Nanobody substitutions at the FlgN interface

The target is the FlgN protein: MSIDTLSEKLANLMTEETNLLNSISDKEEKLQKALRENKWDDMEIIINSLSPLSLKMEKVEAERDKTFNTLKRELNKKEDDGFYAVAMHMNDKNREDCLGGYRRMKIALLKMQGITAGIDQYVRTVGETSRAVLEEVFPHRKGRIYSNRGCEKPVQADPMILNRHL

The starting nanobody, numbered sequentially rather than by an antibody scheme, is: EVQLQASGGGLVQAGGSLRLSCAASGSDFRIISMAWYRQSPGKERELVAKSFLGRPTYADSVKGRFTISNDAAKNTVDLQMNSLKPEDTAVYYCNALPYDLRGFFLRFRNVWGQGTQVTVSS

Here is the predicted structure of the unmutated complex.
Amino acid sequence: MSIDTLSEKLANLMTEETNLLNSISDKEEKLQKALRENKWDDMEIIINSLSPLSLKMEKVEAERDKTFNTLKRELNKKEDDGFYAVAMHMNDKNREDCLGGYRRMKIALLKMQGITAGIDQYVRTVGETSRAVLEEVFPHRKGRIYSNRGCEKPVQADPMILNRHL
Amino acid sequence: EVQLQASGGGLVQAGGSLRLSCAASGSDFRIISMAWYRQSPGKERELVAKSFLGRPTYADSVKGRFTISNDAAKNTVDLQMNSLKPEDTAVYYCNALPYDLRGFFLRFRNVWGQGTQVTVSS
């Protein structure tokens, strides 16, 4: 593929990824509402709808990363060169499309990141409250706040930063 | 990978009790719900009891007789089945809904355990 064709493909992939991020954000906002309102059937429906979006997101992200790495090789860039260093070698139209696409994708990612972190924090908080009640009633029966498989201490998950691939 | 192991099934007389246990194993996940389902021959699998963030719900046919409880320290969910009836005869399956965080994505997986036979004789 030419640099122009790869650059156009990169811009299209960033747009597709942005649309997926926005779709995931919309469903996660509904999930967050359903969690607060104890609407268990709605939660199951929303959760089931997230799985295909997550799988598609993984595929689009892999193709974007592949396209970006191919573009770096065609430009004799180092593996650790970032998006802006590559964008400087695009024609004016493709550079504008890619810079705009990158910005929109980062904004969509940050929005989704905040919603996801809020959901995880809520799940963690409810789990700790339930465990504390059990410990008061059954003091010999310690909850899994701190140690073992499937219920760690109440630590926020360490998110892998999506923008690391941009 | 999350795996579920169900145990505690067997043969019991009507009016008797059994306790089923389901243990989850694997790494780097949180479980948002654990549940018990059952399936009789020729019928669809049906929900018996669910523990969602520690909040139980029950099928109408088992309310007041069955109790679901979870033990976060052991990563298990148990089903105490009292006042058993012949119509409770089925293969019982545990189910879990774990998730992990991959970057900023919630990844949910529906996981099923192997069945355990419960037979209630007259």

All structures and binding outcomes here are computational predictions, and none has been measured.

1. R102A/F104R/R107A alters the binder's CDR3, where Arg102 grazes FlgN Glu58, Arg107 forms a salt bridge with it, and Phe104 contacts FlgN Gln113 and Thr116. With these substitutions, the modelled complex seems more loosely bound, and the starting design remains the incumbent. No reliable pose emerges, so contacts cannot explain the decline.

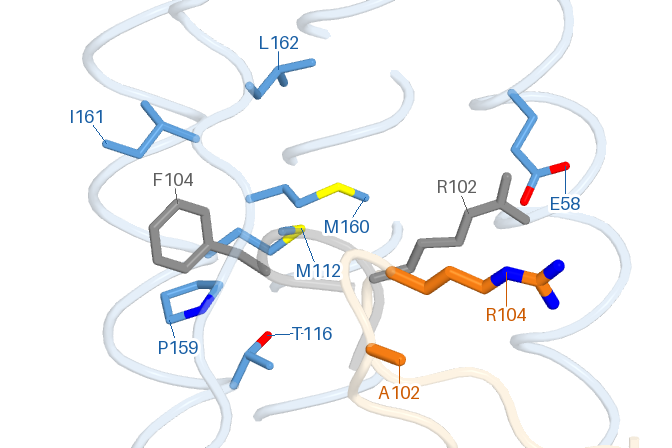
F104R and R102A overlaid on the earlier pose near FlgN Glu58, Met112 and Thr116, with old side chains gray, new ones orange and target residues blue. Here and below, any dashes link polar atoms that lie close in one sampled model; the text goes by what most predictions agree on, which may be fewer bonds.

2. L97R/F104R/F108E again replaces Phe104, along with Leu97, which touches FlgN Ile47, and Phe108, which touches FlgN Leu31 and Ile47. Following these changes, predicted binding is greatly reduced. The variant cannot be placed with confidence, but charges at 97 and 108 probably suit this hydrophobic surface poorly.

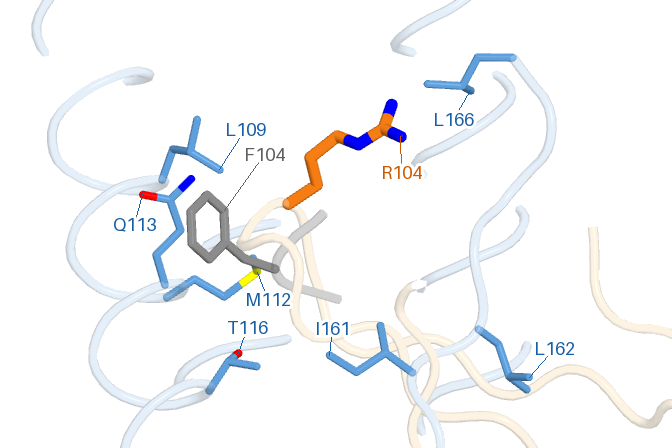
F104R near FlgN Leu109, Met112, Gln113 and Thr116.

3. G26E/L53N/L97F changes Gly26, which has no stable contact, and two leucines resting on FlgN Val126 and Ile47. Computed binding deteriorates against the incumbent. In a shifted pose, Asn53 hydrogen-bonds to FlgN Asn38 and the Leu35 backbone, and Phe97 meets FlgN Glu44 and Ile47. Binder Arg55 and Phe104 lose hydrogen bonds, which may offset these gains.

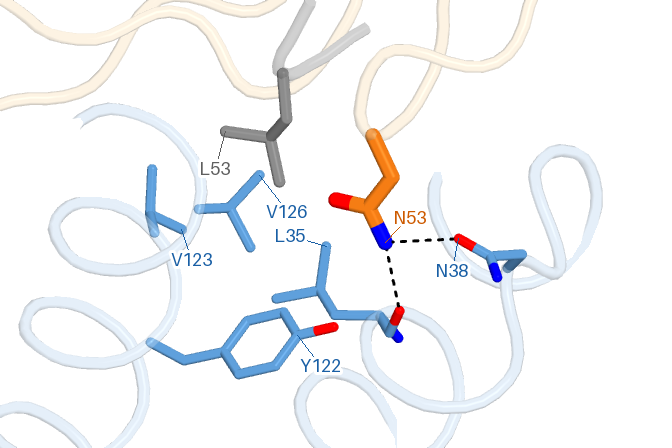
L53N near FlgN Leu35, Asn38 and Val126.

4. F104R/F105L/R107V replaces Phe104 beside FlgN Gln113, Phe105 against FlgN Leu21, Ile24, Met57 and Met112, and the salt-bridging Arg107. The set renders the binder about as sticky as before in the prediction, and the incumbent stays. Arg104 hydrogen-bonds to FlgN Gln113, Leu105 meets FlgN Ser54 and Met112, and Val107 has no lasting partner. The bridge to FlgN Glu58 thus appears dispensable here.

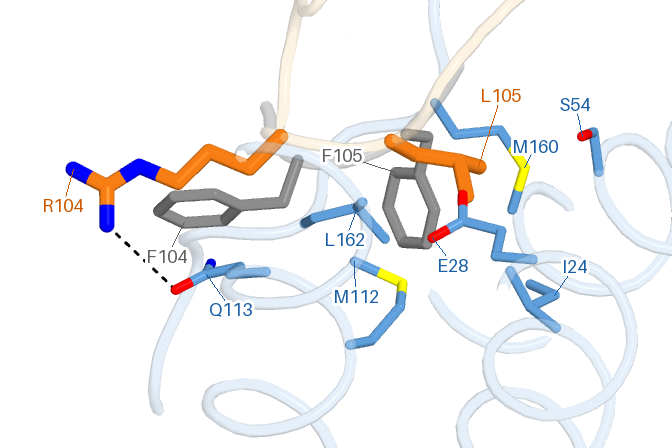
F104R and F105L near FlgN Ile24, Ser54, Met112 and Gln113.

5. R30W/L53Y/G103I replaces Arg30, salt-bridged to FlgN Asp120, Leu53, on FlgN Val126, and the unengaged Gly103. One would expect this variant to bind far more weakly than the incumbent. Its pose is uncertain, though the lost charge pair and the added bulk are both plausible causes.

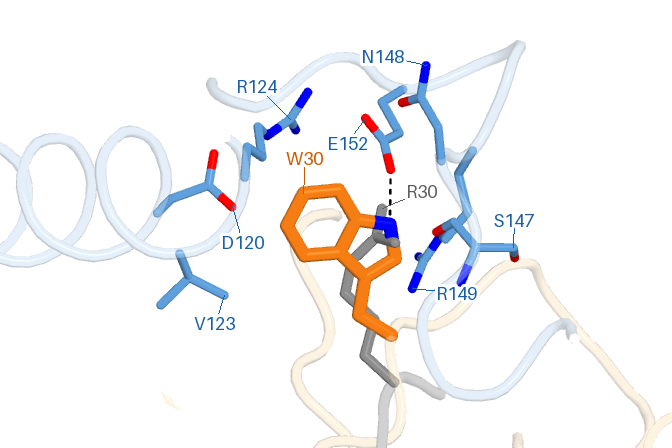
R30W near FlgN Asp120, Val123 and Arg124.

6. G26E/F29T/K50S changes two residues without stable contacts and Lys50, which pairs with FlgN Glu44. With these substitutions, the modelled complex seems more tightly bound, and the variant becomes the incumbent. The pose moves and Thr29 meets FlgN Arg124, while Glu26 and Ser50 lack steady partners. A smaller residue at 29 may help CDR1 settle against the helix, although its effect is not isolated.

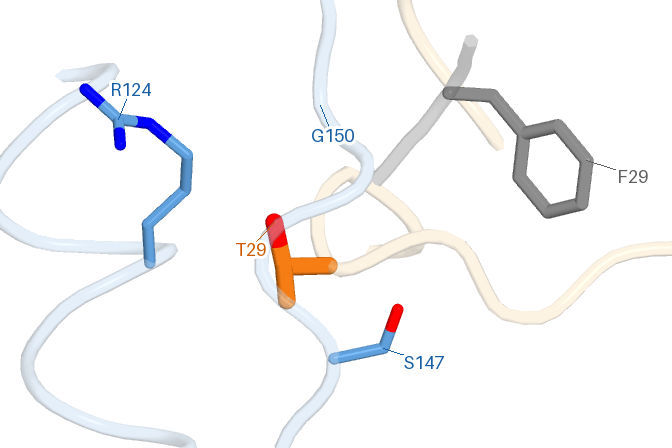
F29T near FlgN Arg124, with the old binder overlaid on the new pose.

7. S27N/T29Q/R30S alters the unengaged Ser27, Thr29 on FlgN Arg124, and Arg30, which lies against that same arginine while pairing with FlgN Asp120. Following these changes, predicted binding falls sharply. Ser30 hydrogen-bonds to FlgN Arg124, but neither Asn27 nor Gln29 holds a contact. A short hydroxyl side chain probably cannot replace the lost salt bridge and packing.

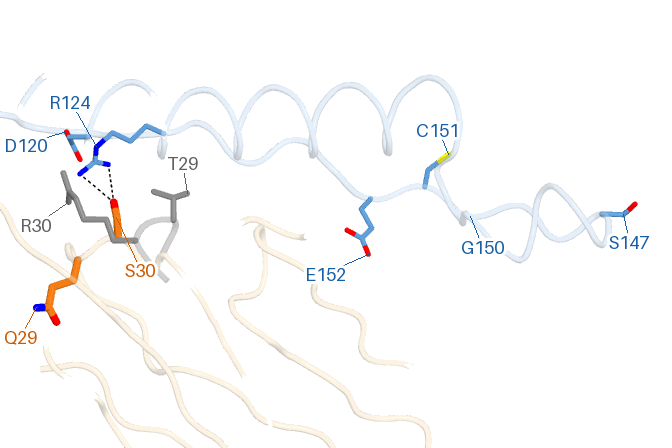
R30S and T29Q near FlgN Asp120 and Arg124.

8. S50K/P98A/L101I changes Ser50 and Pro98, neither in steady contact, and Leu101, which rests on FlgN Asp120. Computed binding improves over the incumbent, and all three substitutions are carried forward. The restored Lys50 now lies against FlgN Trp40, Ile101 touches FlgN Thr116, Asp120 and Val155, and binder Leu97 gains FlgN Trp40 and Met43. Broader packing in the adjusted pose may account for the gain.

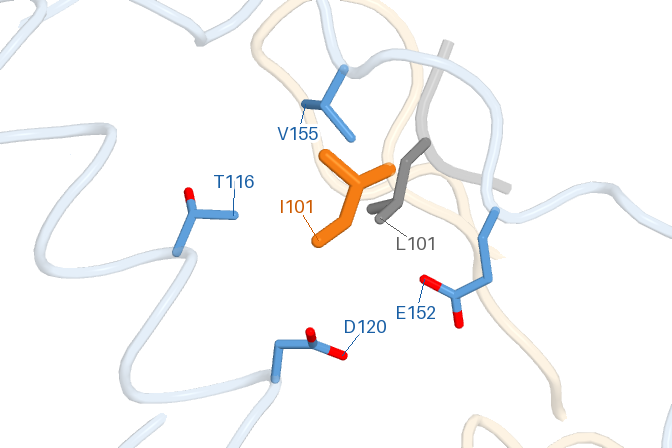
L101I near FlgN Thr116, Asp120 and Val155.

9. E26T/Y99F/F104M replaces the unengaged Glu26, Tyr99, which hydrogen-bonds to FlgN Asp120, and Phe104, by now against FlgN Gln156. The set renders the binder stickier in the prediction, making this variant the incumbent. Thr26 stays free, Phe99 keeps the ring's packing on FlgN Asp120 and Val123, and Met104 reaches FlgN Leu109 and Met112. Flexible methionine plausibly suits that nonpolar patch, and the tyrosine hydroxyl seems unnecessary.

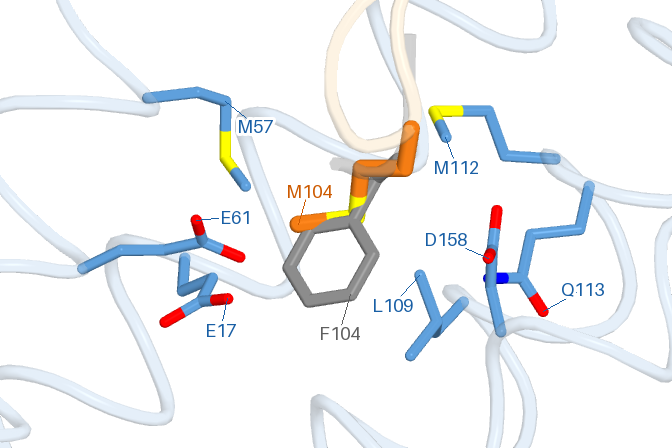
F104M near FlgN Leu109, Met112 and Gln113.

10. R30Y/F52M/I101V alters the salt-bridging Arg30, Ile101 on FlgN Thr116 and Asp120, and Phe52, which spans FlgN Leu35, Asn38, Lys39, Trp40 and Met43. This variant would be expected to bind much more weakly than the incumbent. Val101 keeps both partners, but Met52 retains only FlgN Trp40 and Met43, and Tyr30 trades the salt bridge for a hydrogen bond to FlgN Arg124. Either loss could be responsible.

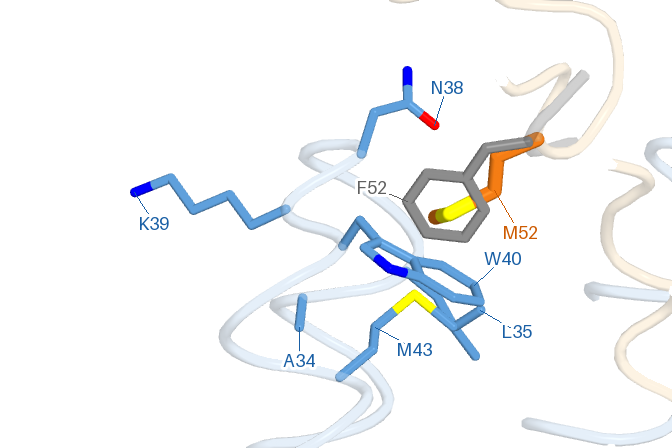
F52M near FlgN Leu35, Asn38, Lys39, Trp40 and Met43.

11. I101R/M104Y/F108M replaces Ile101 on FlgN Thr116 and Asp120, Met104 on FlgN Leu109 and Met112, and Phe108 on FlgN Leu31 and Ile47. With these substitutions, the modelled complex seems far more loosely bound. No dependable pose is available, but CDR3 may need particular side-chain shapes to fit these helices.

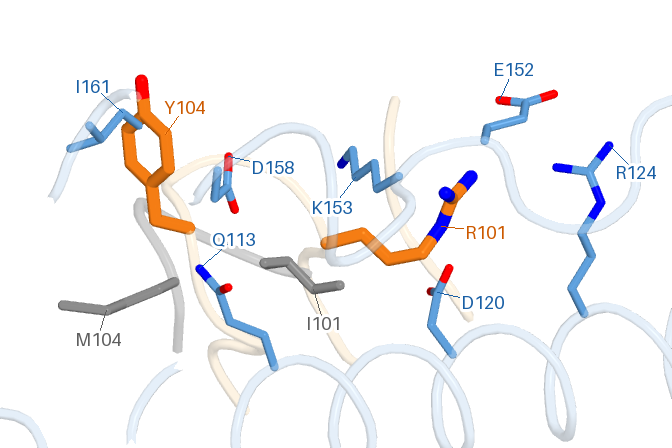
M104Y and I101R overlaid on the earlier pose near FlgN Gln113, Asp120 and Arg124.

12. R30A/G103P/R107L changes Arg30, in contact with FlgN Asp120, Val123 and Arg124, and two residues that currently lack stable partners. Following these changes, predicted binding is greatly reduced, and the pose is unresolved. Alanine cannot form a salt bridge, and proline may also restrict a turn that glycine allows.

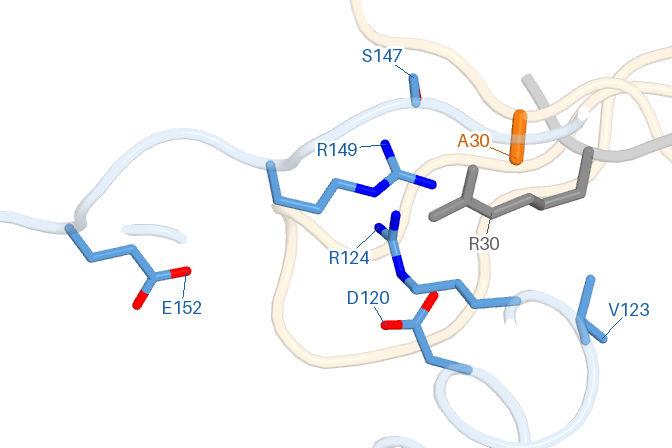
R30A near FlgN Asp120, Val123 and Arg124.

13. R30S/L97V/M104R replaces Arg30 at FlgN Asp120, Leu97 on FlgN Trp40 and Met43, and Met104 on FlgN Leu109 and Met112. Computed binding deteriorates steeply against the incumbent. Ser30 hydrogen-bonds to FlgN Arg124, Val97 keeps only FlgN Trp40, and Arg104 pairs with FlgN Glu61. The new salt bridge apparently fails to repay the loss of the old one and of nonpolar packing.

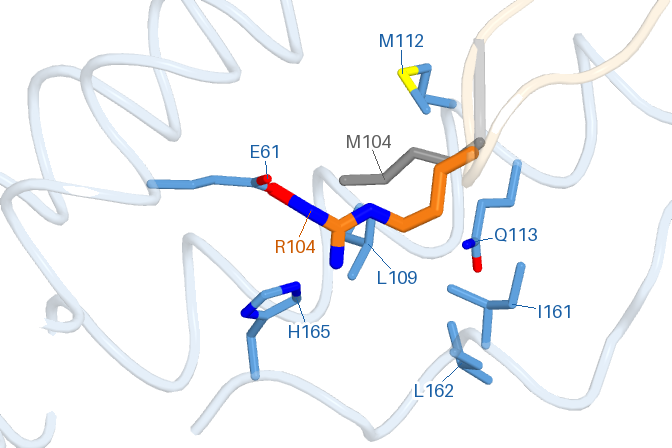
M104R near FlgN Glu61, Leu109 and Met112.

14. D28S/M104R/F108Q changes the unengaged Asp28, Met104 on its nonpolar patch, and Phe108 on FlgN Leu31 and Ile47. The set renders the binder far less sticky in the prediction. Without a trustworthy pose the cause is uncertain, although polar side chains are likely poor partners for these hydrophobic residues.

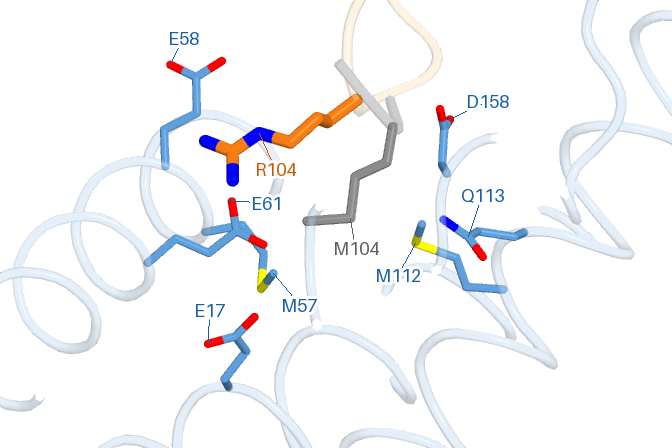
M104R overlaid on the earlier pose near FlgN Met57, Glu61 and Met112.

15. F52A/I101S/L106I alters Phe52 around FlgN Trp40, Ile101 on FlgN Thr116 and Asp120, and Leu106 on FlgN Glu28, Thr116 and Ile119. One would expect much weaker binding than with the incumbent. The variant cannot be reliably positioned. Shortening residues 52 and 101 probably removes packing surface, while the effect of altered branching at 106 is unknown.

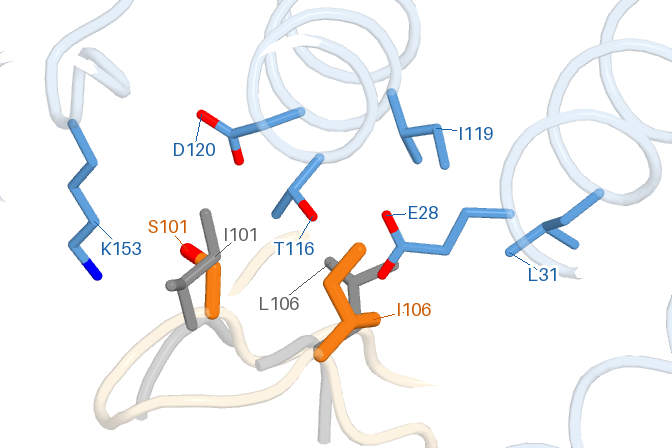
L106I and I101S overlaid on the earlier pose near FlgN Glu28, Thr116, Ile119 and Asp120.

The best design is variant 9, which carries G26T/F29T/P98A/Y99F/L101I/F104M and is predicted to bind far better than the starting nanobody, with a confidently modelled interface: EVQLQASGGGLVQAGGSLRLSCAASTSDTRIISMAWYRQSPGKERELVAKSFLGRPTYADSVKGRFTISNDAAKNTVDLQMNSLKPEDTAVYYCNALAFDIRGMFLRFRNVWGQGTQVTVSS

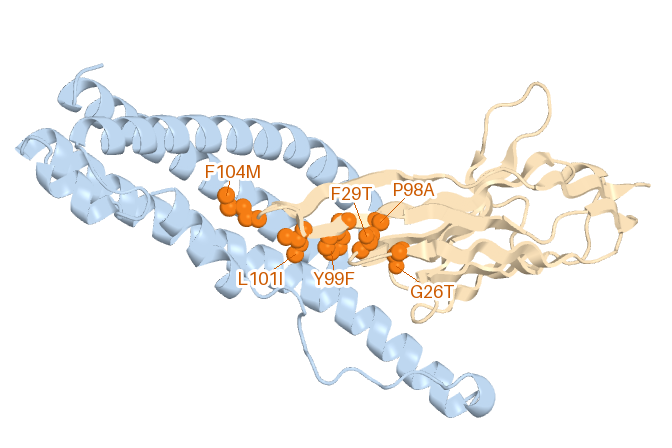
The final complex, with FlgN pale blue, the binder pale orange and side chains that differ from the start as orange spheres.

The predictions favor a largely hydrophobic interface supported by a salt bridge from binder Arg30 to FlgN Asp120. They also favor phenylalanine at binder position 52, around FlgN Trp40, and at 108, against FlgN Leu31 and Ile47. Every variant replacing any of these three residues fares far worse, although always in company with other substitutions.

Elsewhere in CDR3, the preferred side chains are nonpolar: Leu97 against FlgN Trp40 and Met43, Phe99 and Ile101 along the helix bearing FlgN Asp120, Met104 and Phe105 around FlgN Met112, and Leu106 against FlgN Ile119. The binder's original salt bridges from Lys50 and Arg107 appear optional. The predictions argue against shrinking the main packing residues or putting charge at 97 and 108, and no variant with arginine at 104 improves on its incumbent, even when it gains a polar contact.